Engineer: The binder covers a mostly helical surface of a bacterial DUF3173 domain-containing protein, with basic side chains beside a hydrophobic patch. It is an antibody Fv, with heavy (HC) and light (LC) chains each numbered sequentially.

The target is: MITVTKKDLIALGYGTSFAADIIREAKKLMISKGHTYYQSRKLDRVPREAVEELLGIRFQDGQAECTSCTPM

The starting design is: VH: QVQLQESGPGLVKPSETLSLTCSISGVSISDYFWSWIRQSPGKGLEWIGYIDDDGDTDYNPSLKSRLTISVDTSKNQFSLKITSVTAADTAVYYCASIDGGDPDYSEYWGQGTPVTVSS VL: EIVLTQSPATLSVSPGGRASLSCRASQSILIFLSWYQQKPGQAPRLVIYGASRRATDISPRFSGSRSGTDFNLTISRMQSGDFAVYFCQQRYGDGSTFGQGTKLEIK

Structure prediction before any mutation:
């Protein structure tokens, strides 16, 4: 997948509230990089790379695997 | 403007079911995720559960076996039921919104409704 | 269960002063911590989310920070409306917990 939605995160095992918070923070990350497209309230998806950067993980074959997560 | 209002009986007998409703105005219930929180002097703030626009729920594990949260889109309301209540369920109950789509995040809370569990 | 431990239990600050409130998580929650203000007889009000982001209409006198599992809320130039009880909340994973609160009172 190239983009990630809340439903994709829930399917991977993230809780509903957490999945929503991840999407919101990923939008904030994209906005901070100059991509004002992500200011849209109705946009339901974000780039996979933004989620990976936010969580410190890499998605592989439809699964997320964190090999170097550290508390920040 | 978004407004939330809790309603339900203020007094519930032990072993019975606590039942509350949150009425929502100013937005469609399907545009947000929703939460119940309670507060007591002994336990402070305690999250009860979340429900999203599709009816998917996350429940506090300590309450899960007694807990049902549901949504009624036609009435723009969501509800809470806790079965088999005891004095430990005495609290002020709040409903709140969770904005999952807006990067300029806001939360809206109801005023709170006190519920006492007593014979 | 993720435990949030707030310190101190009570903090006394003079008007115009600066307050620093601490919340420590029992495990990593990344940035998924919020701060709430509660005045007597009122619902909690969101002040900070995402560890450091101010909620809508919150004064820039409020700032949040994170170092690992240690989170801080700082309030500068304390005003009368800032004296309240403050709670932290985590929403990491499939659940949520609150800290026990810090009472910020006038010195």
């Amino acid at each position: 997948m190239i983009t990630v939605t809340k439903k994709d995160l829930i399917a991977l095992g993230y809780g509903t509230s957490f999945a929503a918070d991840i999407i919101r923070e990923a939008k904030k990350l994209m906005i901070s990089k100059g991509h004002t497209y992500y200011q849209s309230r109705k946009l339901d998806r974000v780039p996979r790379e933004a989620v990976e950067e936010l969580l410190g993980i890499r998605f592989q074959d439809g699964q997320a695997e964190c090999t170097s997560c550290t508390p920040m | 403007q978004v407004q939330l209002q809790e309603s339900g009986p203020g007094l519930v007998k032990p072993s019975e079911t606590l039942s509350l409703t949150c009425s929502i105005s100013g937005v469609s219930i399907s545009d947000y995720f929703w939460s119940w929180i309670r507060q007591s002097p002994g336990k402070g703030l305690e999250w009860i559960g979340y429900i999203d626009d599709d009816g998917d729920t996350d429940y506090n594990p300590s309450l899960k076996s007694r807990l049902t949260i549901s949504v009624d889109t036609s009435k723009n309301q969501f509800s809470l039921k806790i079965t088999s209540v005891t004095a430990a369920d005495t609290a002020v109950y709040y409903c709140a919104s969770i904005d999952g789509g807006d990067p300029d995040y806001s939360e809206y809370w109801g005023q709170g409704t006190p519920v006492t569990v007593s014979s | 269960e993720i435990v949030l431990t707030q310190s101190p239990a009570t903090l006394s600050v003079s008007p115009g002063g600066r307050a620093s409130l601490s919340c420590r998580a029992s495990q990593s929650i990344l940035i998924f911590l919020s701060w709430y203000q509660q005045k007597p007889g009122q619902a909690p009000r969101l002040v900070i989310y995402g560890a450091s982001r101010r909620a809508t209409d919150i004064s820039p006198r409020f700032s949040g920070s994170r170092s690992g599992t240690d989170f801080n809320l700082t309030i500068s130039r304390m005003q009368s409306g800032d004296f309240a009880v403050y709670f932290c909340q985590q929403r990491y994973g499939d659940g949520s917990t609150f800290g026990q609160g810090t009472k910020l009172e006038i010195k």

Analyst: All structures and outcomes here come from computer prediction, not measurement, and real binding may differ.

Engineer: The starting design is our reference. LC Asp94, in CDR-L3, only grazes target Gly15. Is swapping aspartate 94 to glutamate favourable?

Analyst: It is predicted to be neutral, so the reference stays. Glutamate brushes target Gly13 and Gly15, a loop that offers no charged partner for the longer acid.

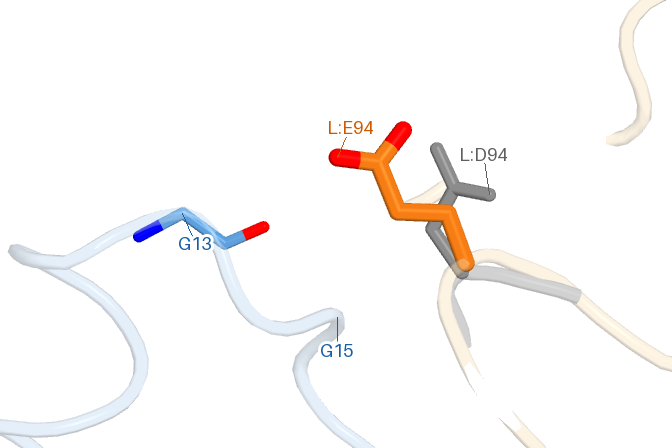
LC aspartate 94 to glutamate near target Gly13 and Gly15, with the old side chain gray, the new one orange and target residues blue. Here and below, any dashes link polar atoms that lie close in one sampled model; the text follows the consensus of the predictions, so the two can differ.

Engineer: LC Arg91, in CDR-L3, forms a salt bridge with target Asp21 but sits near the like-charged target Arg24. If I swap arginine 91 to leucine, does binding go down?

Analyst: Yes, predicted binding drops. Leucine rests against Asp21 without pairing with its charge, and HC Asp99 loses its backbone hydrogen bond to Arg24. The salt bridge probably outweighs the nearby repulsion.

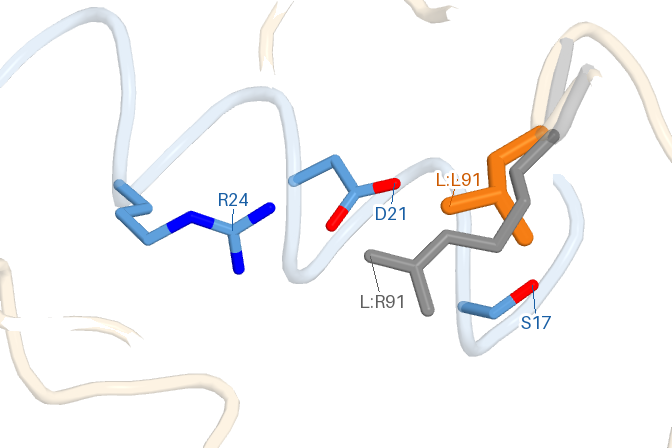
LC arginine 91 to leucine, with target Ser17, Asp21 and Arg24.

Engineer: HC Asp54, in CDR-H2, has a salt bridge to target Lys7. Would aspartate 54 to asparagine mature affinity?

Analyst: No, predicted affinity stays flat. Asparagine hardly reaches Lys7, but HC Asp56 also pairs with that lysine in the reference, which may make this bridge dispensable.

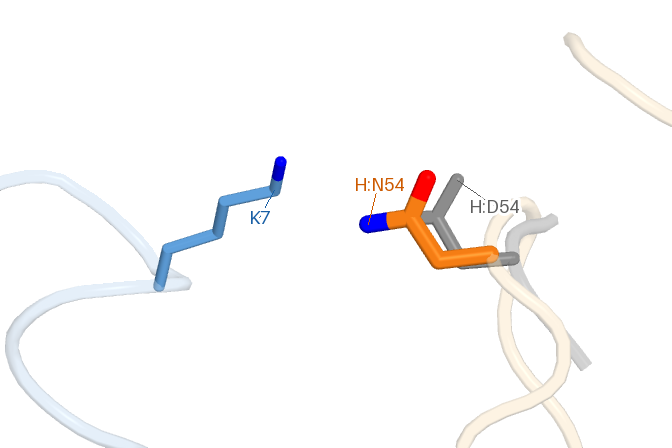
HC aspartate 54 to asparagine, with target Lys7.

Engineer: LC Phe32, in CDR-L1, nestles among target Phe18, Asp21, Ile22, Leu54 and Leu55. Is phenylalanine 32 to isoleucine favourable?

Analyst: No, it is predicted to be highly unfavourable. The model cannot place the binder reliably, so there are no new contacts to read. A smaller, branched side chain presumably cannot cover this hydrophobic patch as the ring does.

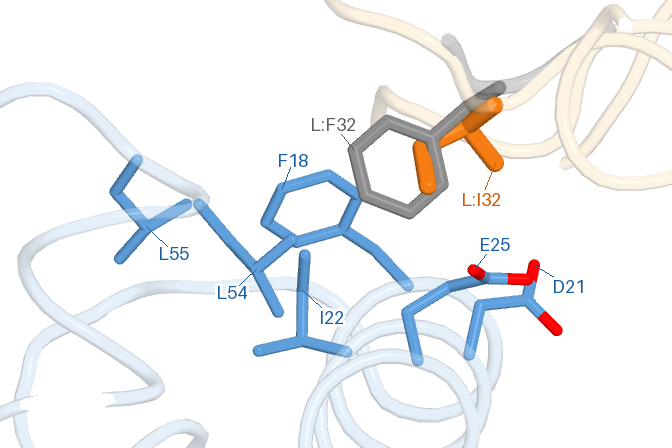
LC phenylalanine 32 to isoleucine, with target Phe18, Asp21, Ile22, Glu25, Leu54 and Leu55.

Engineer: Back to LC Asp94 and its faint contact with target Gly15. With aspartate 94 to tyrosine, does binding go down?

Analyst: No, predicted binding goes up, and this design becomes the reference. Tyrosine lies against Gly15, and HC Phe33 and Asp58 make new contacts with target Thr16. Glycine leaves its backbone exposed, which may suit a flat ring better than either acid.

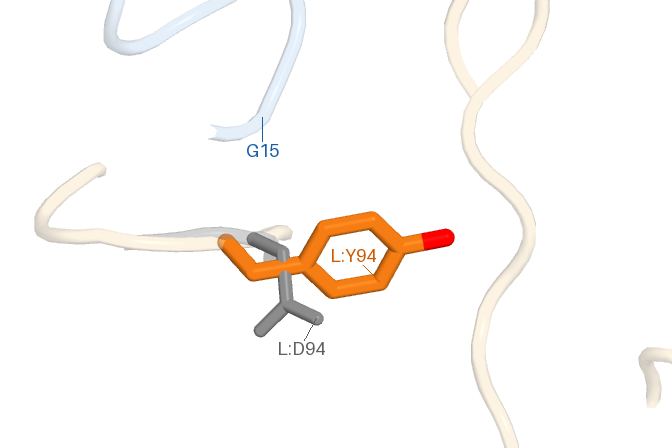
LC aspartate 94 to tyrosine, with target Gly15.

Engineer: HC Tyr105, in CDR-H3, leans on target Arg24. Would tyrosine 105 to arginine count as affinity maturation?

Analyst: No, it sharply erodes predicted affinity. Arginine still touches Arg24, but puts one positive charge beside another. That repulsion likely explains the loss, despite a new salt bridge from HC Asp104 to target Lys28.

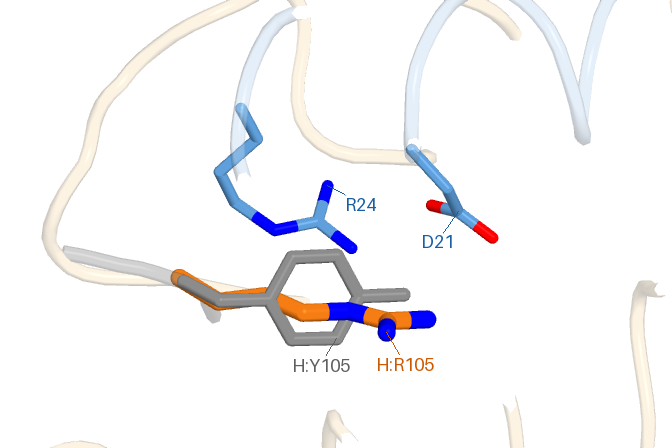
HC tyrosine 105 to arginine, with target Asp21 and Arg24.

Engineer: LC Tyr92, in CDR-L3, sits against target Phe18. Is tyrosine 92 to phenylalanine a favourable swap?

Analyst: It is neither favourable nor harmful in the prediction, so tyrosine stays. Phenylalanine keeps the Phe18 contact, suggesting that the hydroxyl adds little.

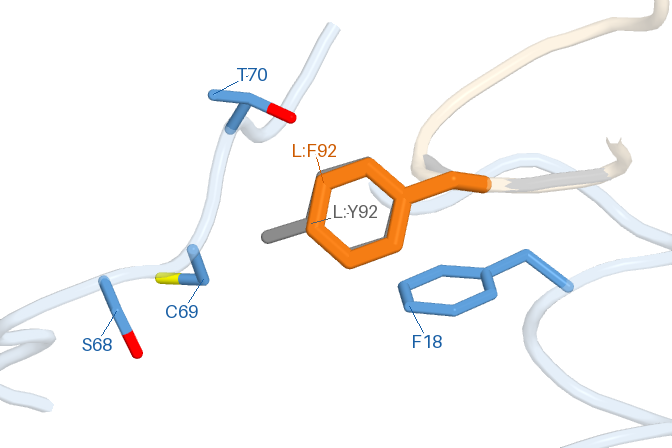
LC tyrosine 92 to phenylalanine, with target Phe18, Ser68, Cys69 and Thr70.

Engineer: HC Tyr50, in CDR-H2, rests on target Ser17. If I introduce tyrosine 50 to glutamate, does binding fall?

Analyst: No, it is expected to rise, and this becomes the reference, with LC Tyr94 retained. Glutamate hydrogen-bonds to target Thr16 and Ser17, including the Ser17 backbone, and HC Ile98 now meets Ser17 too. These residues begin a helix, where hydroxyls and free backbone amides plausibly suit a carboxylate better than a ring.

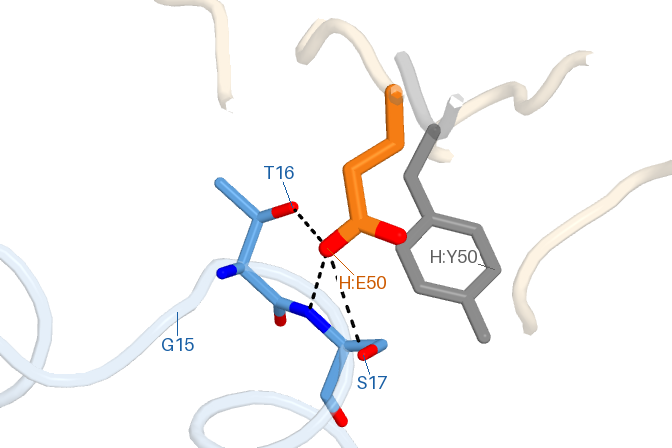
HC tyrosine 50 to glutamate, with target Gly15, Thr16 and Ser17.

Engineer: HC Gly100, in CDR-H3, just skims target Lys6 and Ala20. Is glycine 100 to alanine affinity-maturing?

Analyst: No, computed affinity erodes. Alanine only brushes target Arg24, while HC Glu50 and Asp58 each lose a hydrogen bond to target Thr16, although HC Asp52 gains one. The local contacts explain little, but the loop may need glycine's backbone freedom.

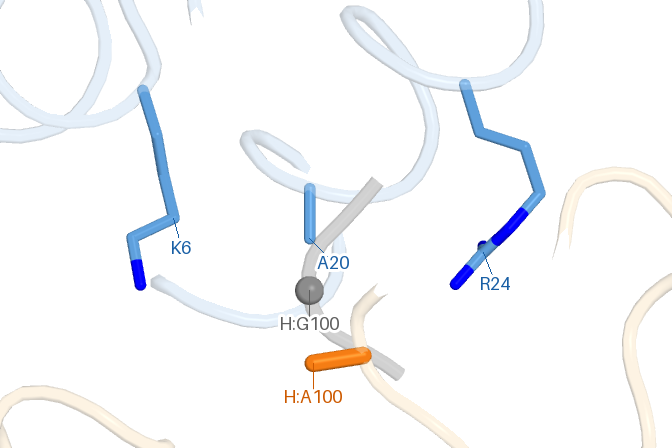
HC glycine 100 to alanine, with target Lys6, Ala20 and Arg24.

Engineer: LC Leu30, in CDR-L1, touches target Leu55. Is leucine 30 to tyrosine favourable for binding?

Analyst: No, the prediction is much worse. Tyrosine contacts target Leu54 instead, and LC Arg53 no longer lies against target Glu25. The larger ring may fit this edge of the patch poorly, though those shifts hardly explain so large a loss.

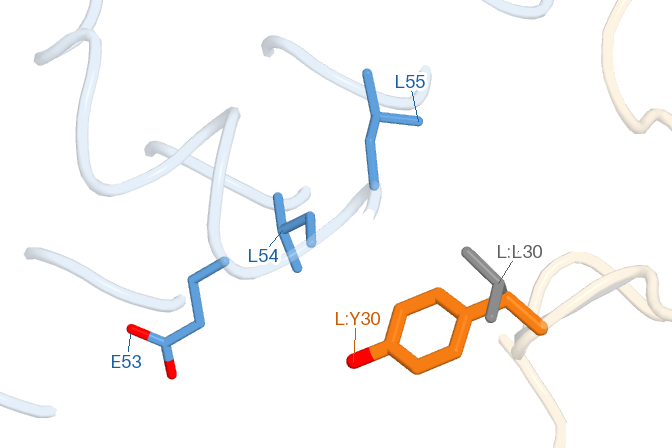
LC leucine 30 to tyrosine, with target Glu53, Leu54 and Leu55.

Engineer: HC Pro103, in CDR-H3, contacts target Lys27 and Gln39, and its backbone hydrogen-bonds to target Lys28. Does proline 103 to valine lower binding?

Analyst: No, modelled binding improves, and valine joins the earlier swaps in a new reference. It keeps the backbone bond and fits against target Lys27, Lys28 and Ile31, while HC Asp99 gains a salt bridge to target Arg24. Its branched side chain probably suits the isoleucine and the lysines' hydrocarbon stems.

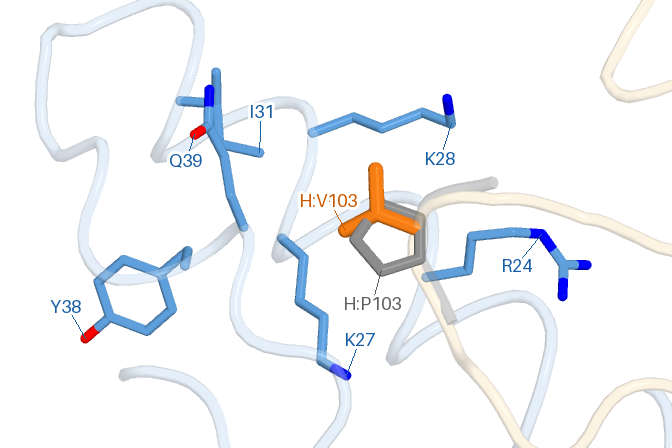
HC proline 103 to valine, with target Arg24, Lys27, Lys28, Ile31, Tyr38 and Gln39.

Engineer: HC Ile98, in CDR-H3, presses on target Ser17. Would isoleucine 98 to valine mature affinity?

Analyst: No, predicted affinity falls steeply. Valine, one carbon smaller, scarcely reaches Ser17. HC Val103 also loses its backbone bond to target Lys28, and LC Phe32 loses target Leu55, so isoleucine may help seat both chains.

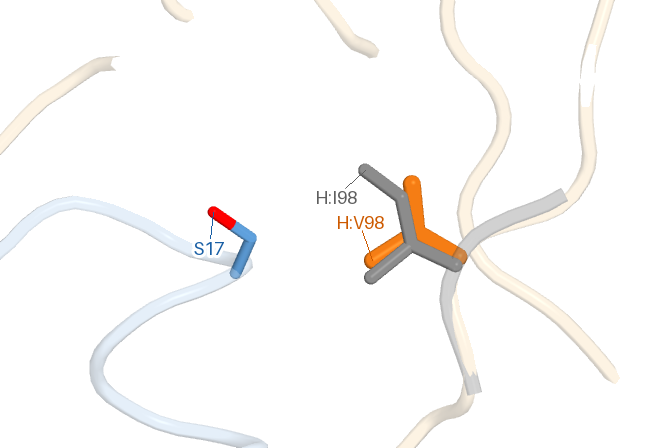
HC isoleucine 98 to valine, with target Ser17.

Engineer: LC Arg91 now touches target Ser17, still bridging to target Asp21 near Arg24. Is arginine 91 to proline favourable?

Analyst: No, it is computed to be strongly unfavourable, and no trustworthy binding arrangement emerges. Like leucine, proline cannot form the salt bridge, and it may also distort CDR-L3.

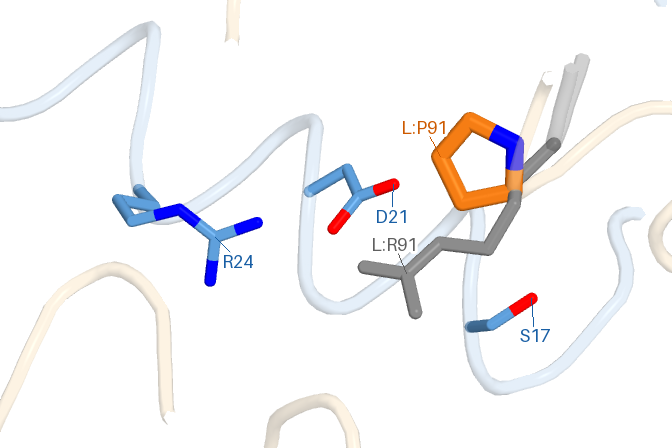
LC arginine 91 to proline, laid onto the earlier design's pose, with target Ser17, Asp21 and Arg24.

Engineer: LC Tyr92 still meets target Phe18. If I swap tyrosine 92 to phenylalanine in the current reference, does binding go down?

Analyst: No, predicted binding holds steady, and the reference is unchanged. The Phe18 contact again survives, so either ring appears to serve.

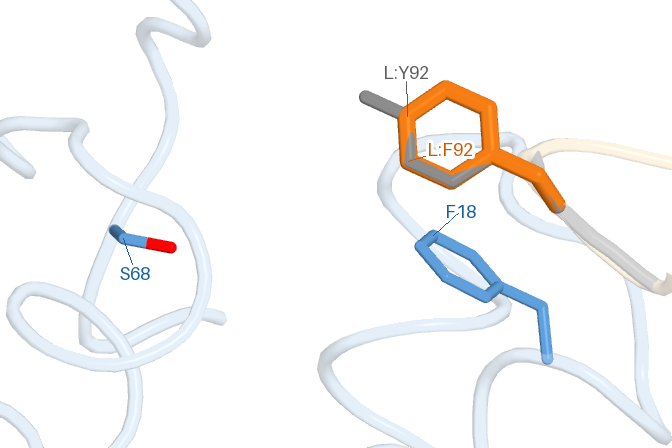
LC tyrosine 92 to phenylalanine, with target Phe18 and Ser68.

Engineer: HC Phe33, in CDR-H1, lies against target Lys6 and Thr16. Would phenylalanine 33 to aspartate be affinity-maturing?

Analyst: No, expected affinity stays level, so phenylalanine remains. Aspartate forms a salt bridge with Lys6 and still touches Thr16, but HC Gly100 loses its backbone hydrogen bond to Lys6. The gains and losses seem to cancel.

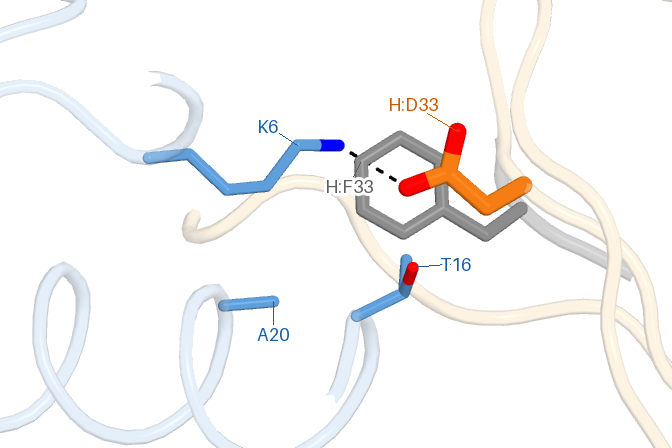
HC phenylalanine 33 to aspartate, with target Lys6, Thr16 and Ala20.

Engineer: Which design comes out best overall?

Analyst: The one combining LC aspartate 94 to tyrosine, HC tyrosine 50 to glutamate and HC proline 103 to valine. It is predicted to bind far better than the start, with a confidently modelled interface.

Its sequence is: VH: QVQLQESGPGLVKPSETLSLTCSISGVSISDYFWSWIRQSPGKGLEWIGEIDDDGDTDYNPSLKSRLTISVDTSKNQFSLKITSVTAADTAVYYCASIDGGDVDYSEYWGQGTPVTVSS VL: EIVLTQSPATLSVSPGGRASLSCRASQSILIFLSWYQQKPGQAPRLVIYGASRRATDISPRFSGSRSGTDFNLTISRMQSGDFAVYFCQQRYGYGSTFGQGTKLEIK

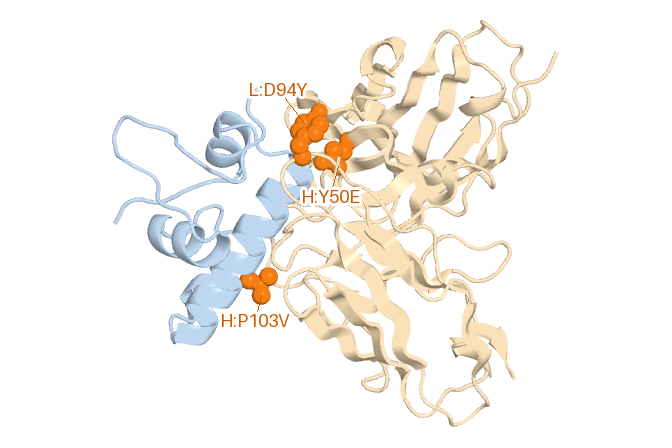
The whole final complex, with the target pale blue, the binder pale orange and the side chains that differ from the start as orange spheres.

Engineer: What does this target want from a binder?

Analyst: The predictions favor an aromatic ring at LC 32 on the target's Phe18, Leu54 and Leu55 patch, flanked by leucine at LC 30 and either tyrosine or phenylalanine at LC 92. They favor arginine at LC 91 for target Asp21, and tyrosine over an acid at LC 94, although its Gly15 contact fades in the final model.

On the HC, they favor glutamate at 50 to hydrogen-bond with target Thr16 and Ser17, isoleucine at 98 against Ser17, and glycine at 100. Valine at 103 suits target Lys27, Lys28 and Ile31, and tyrosine at 105 suits target Arg24. HC 33 tolerates aspartate and HC 54 asparagine, so salt bridges to target Lys6 and Lys7 from those positions appear optional.

The predictions argue against shrinking LC Phe32 or HC Ile98, enlarging LC Leu30 or HC Gly100, giving up the bridge to target Asp21, and putting a positive charge at HC 105 beside target Arg24.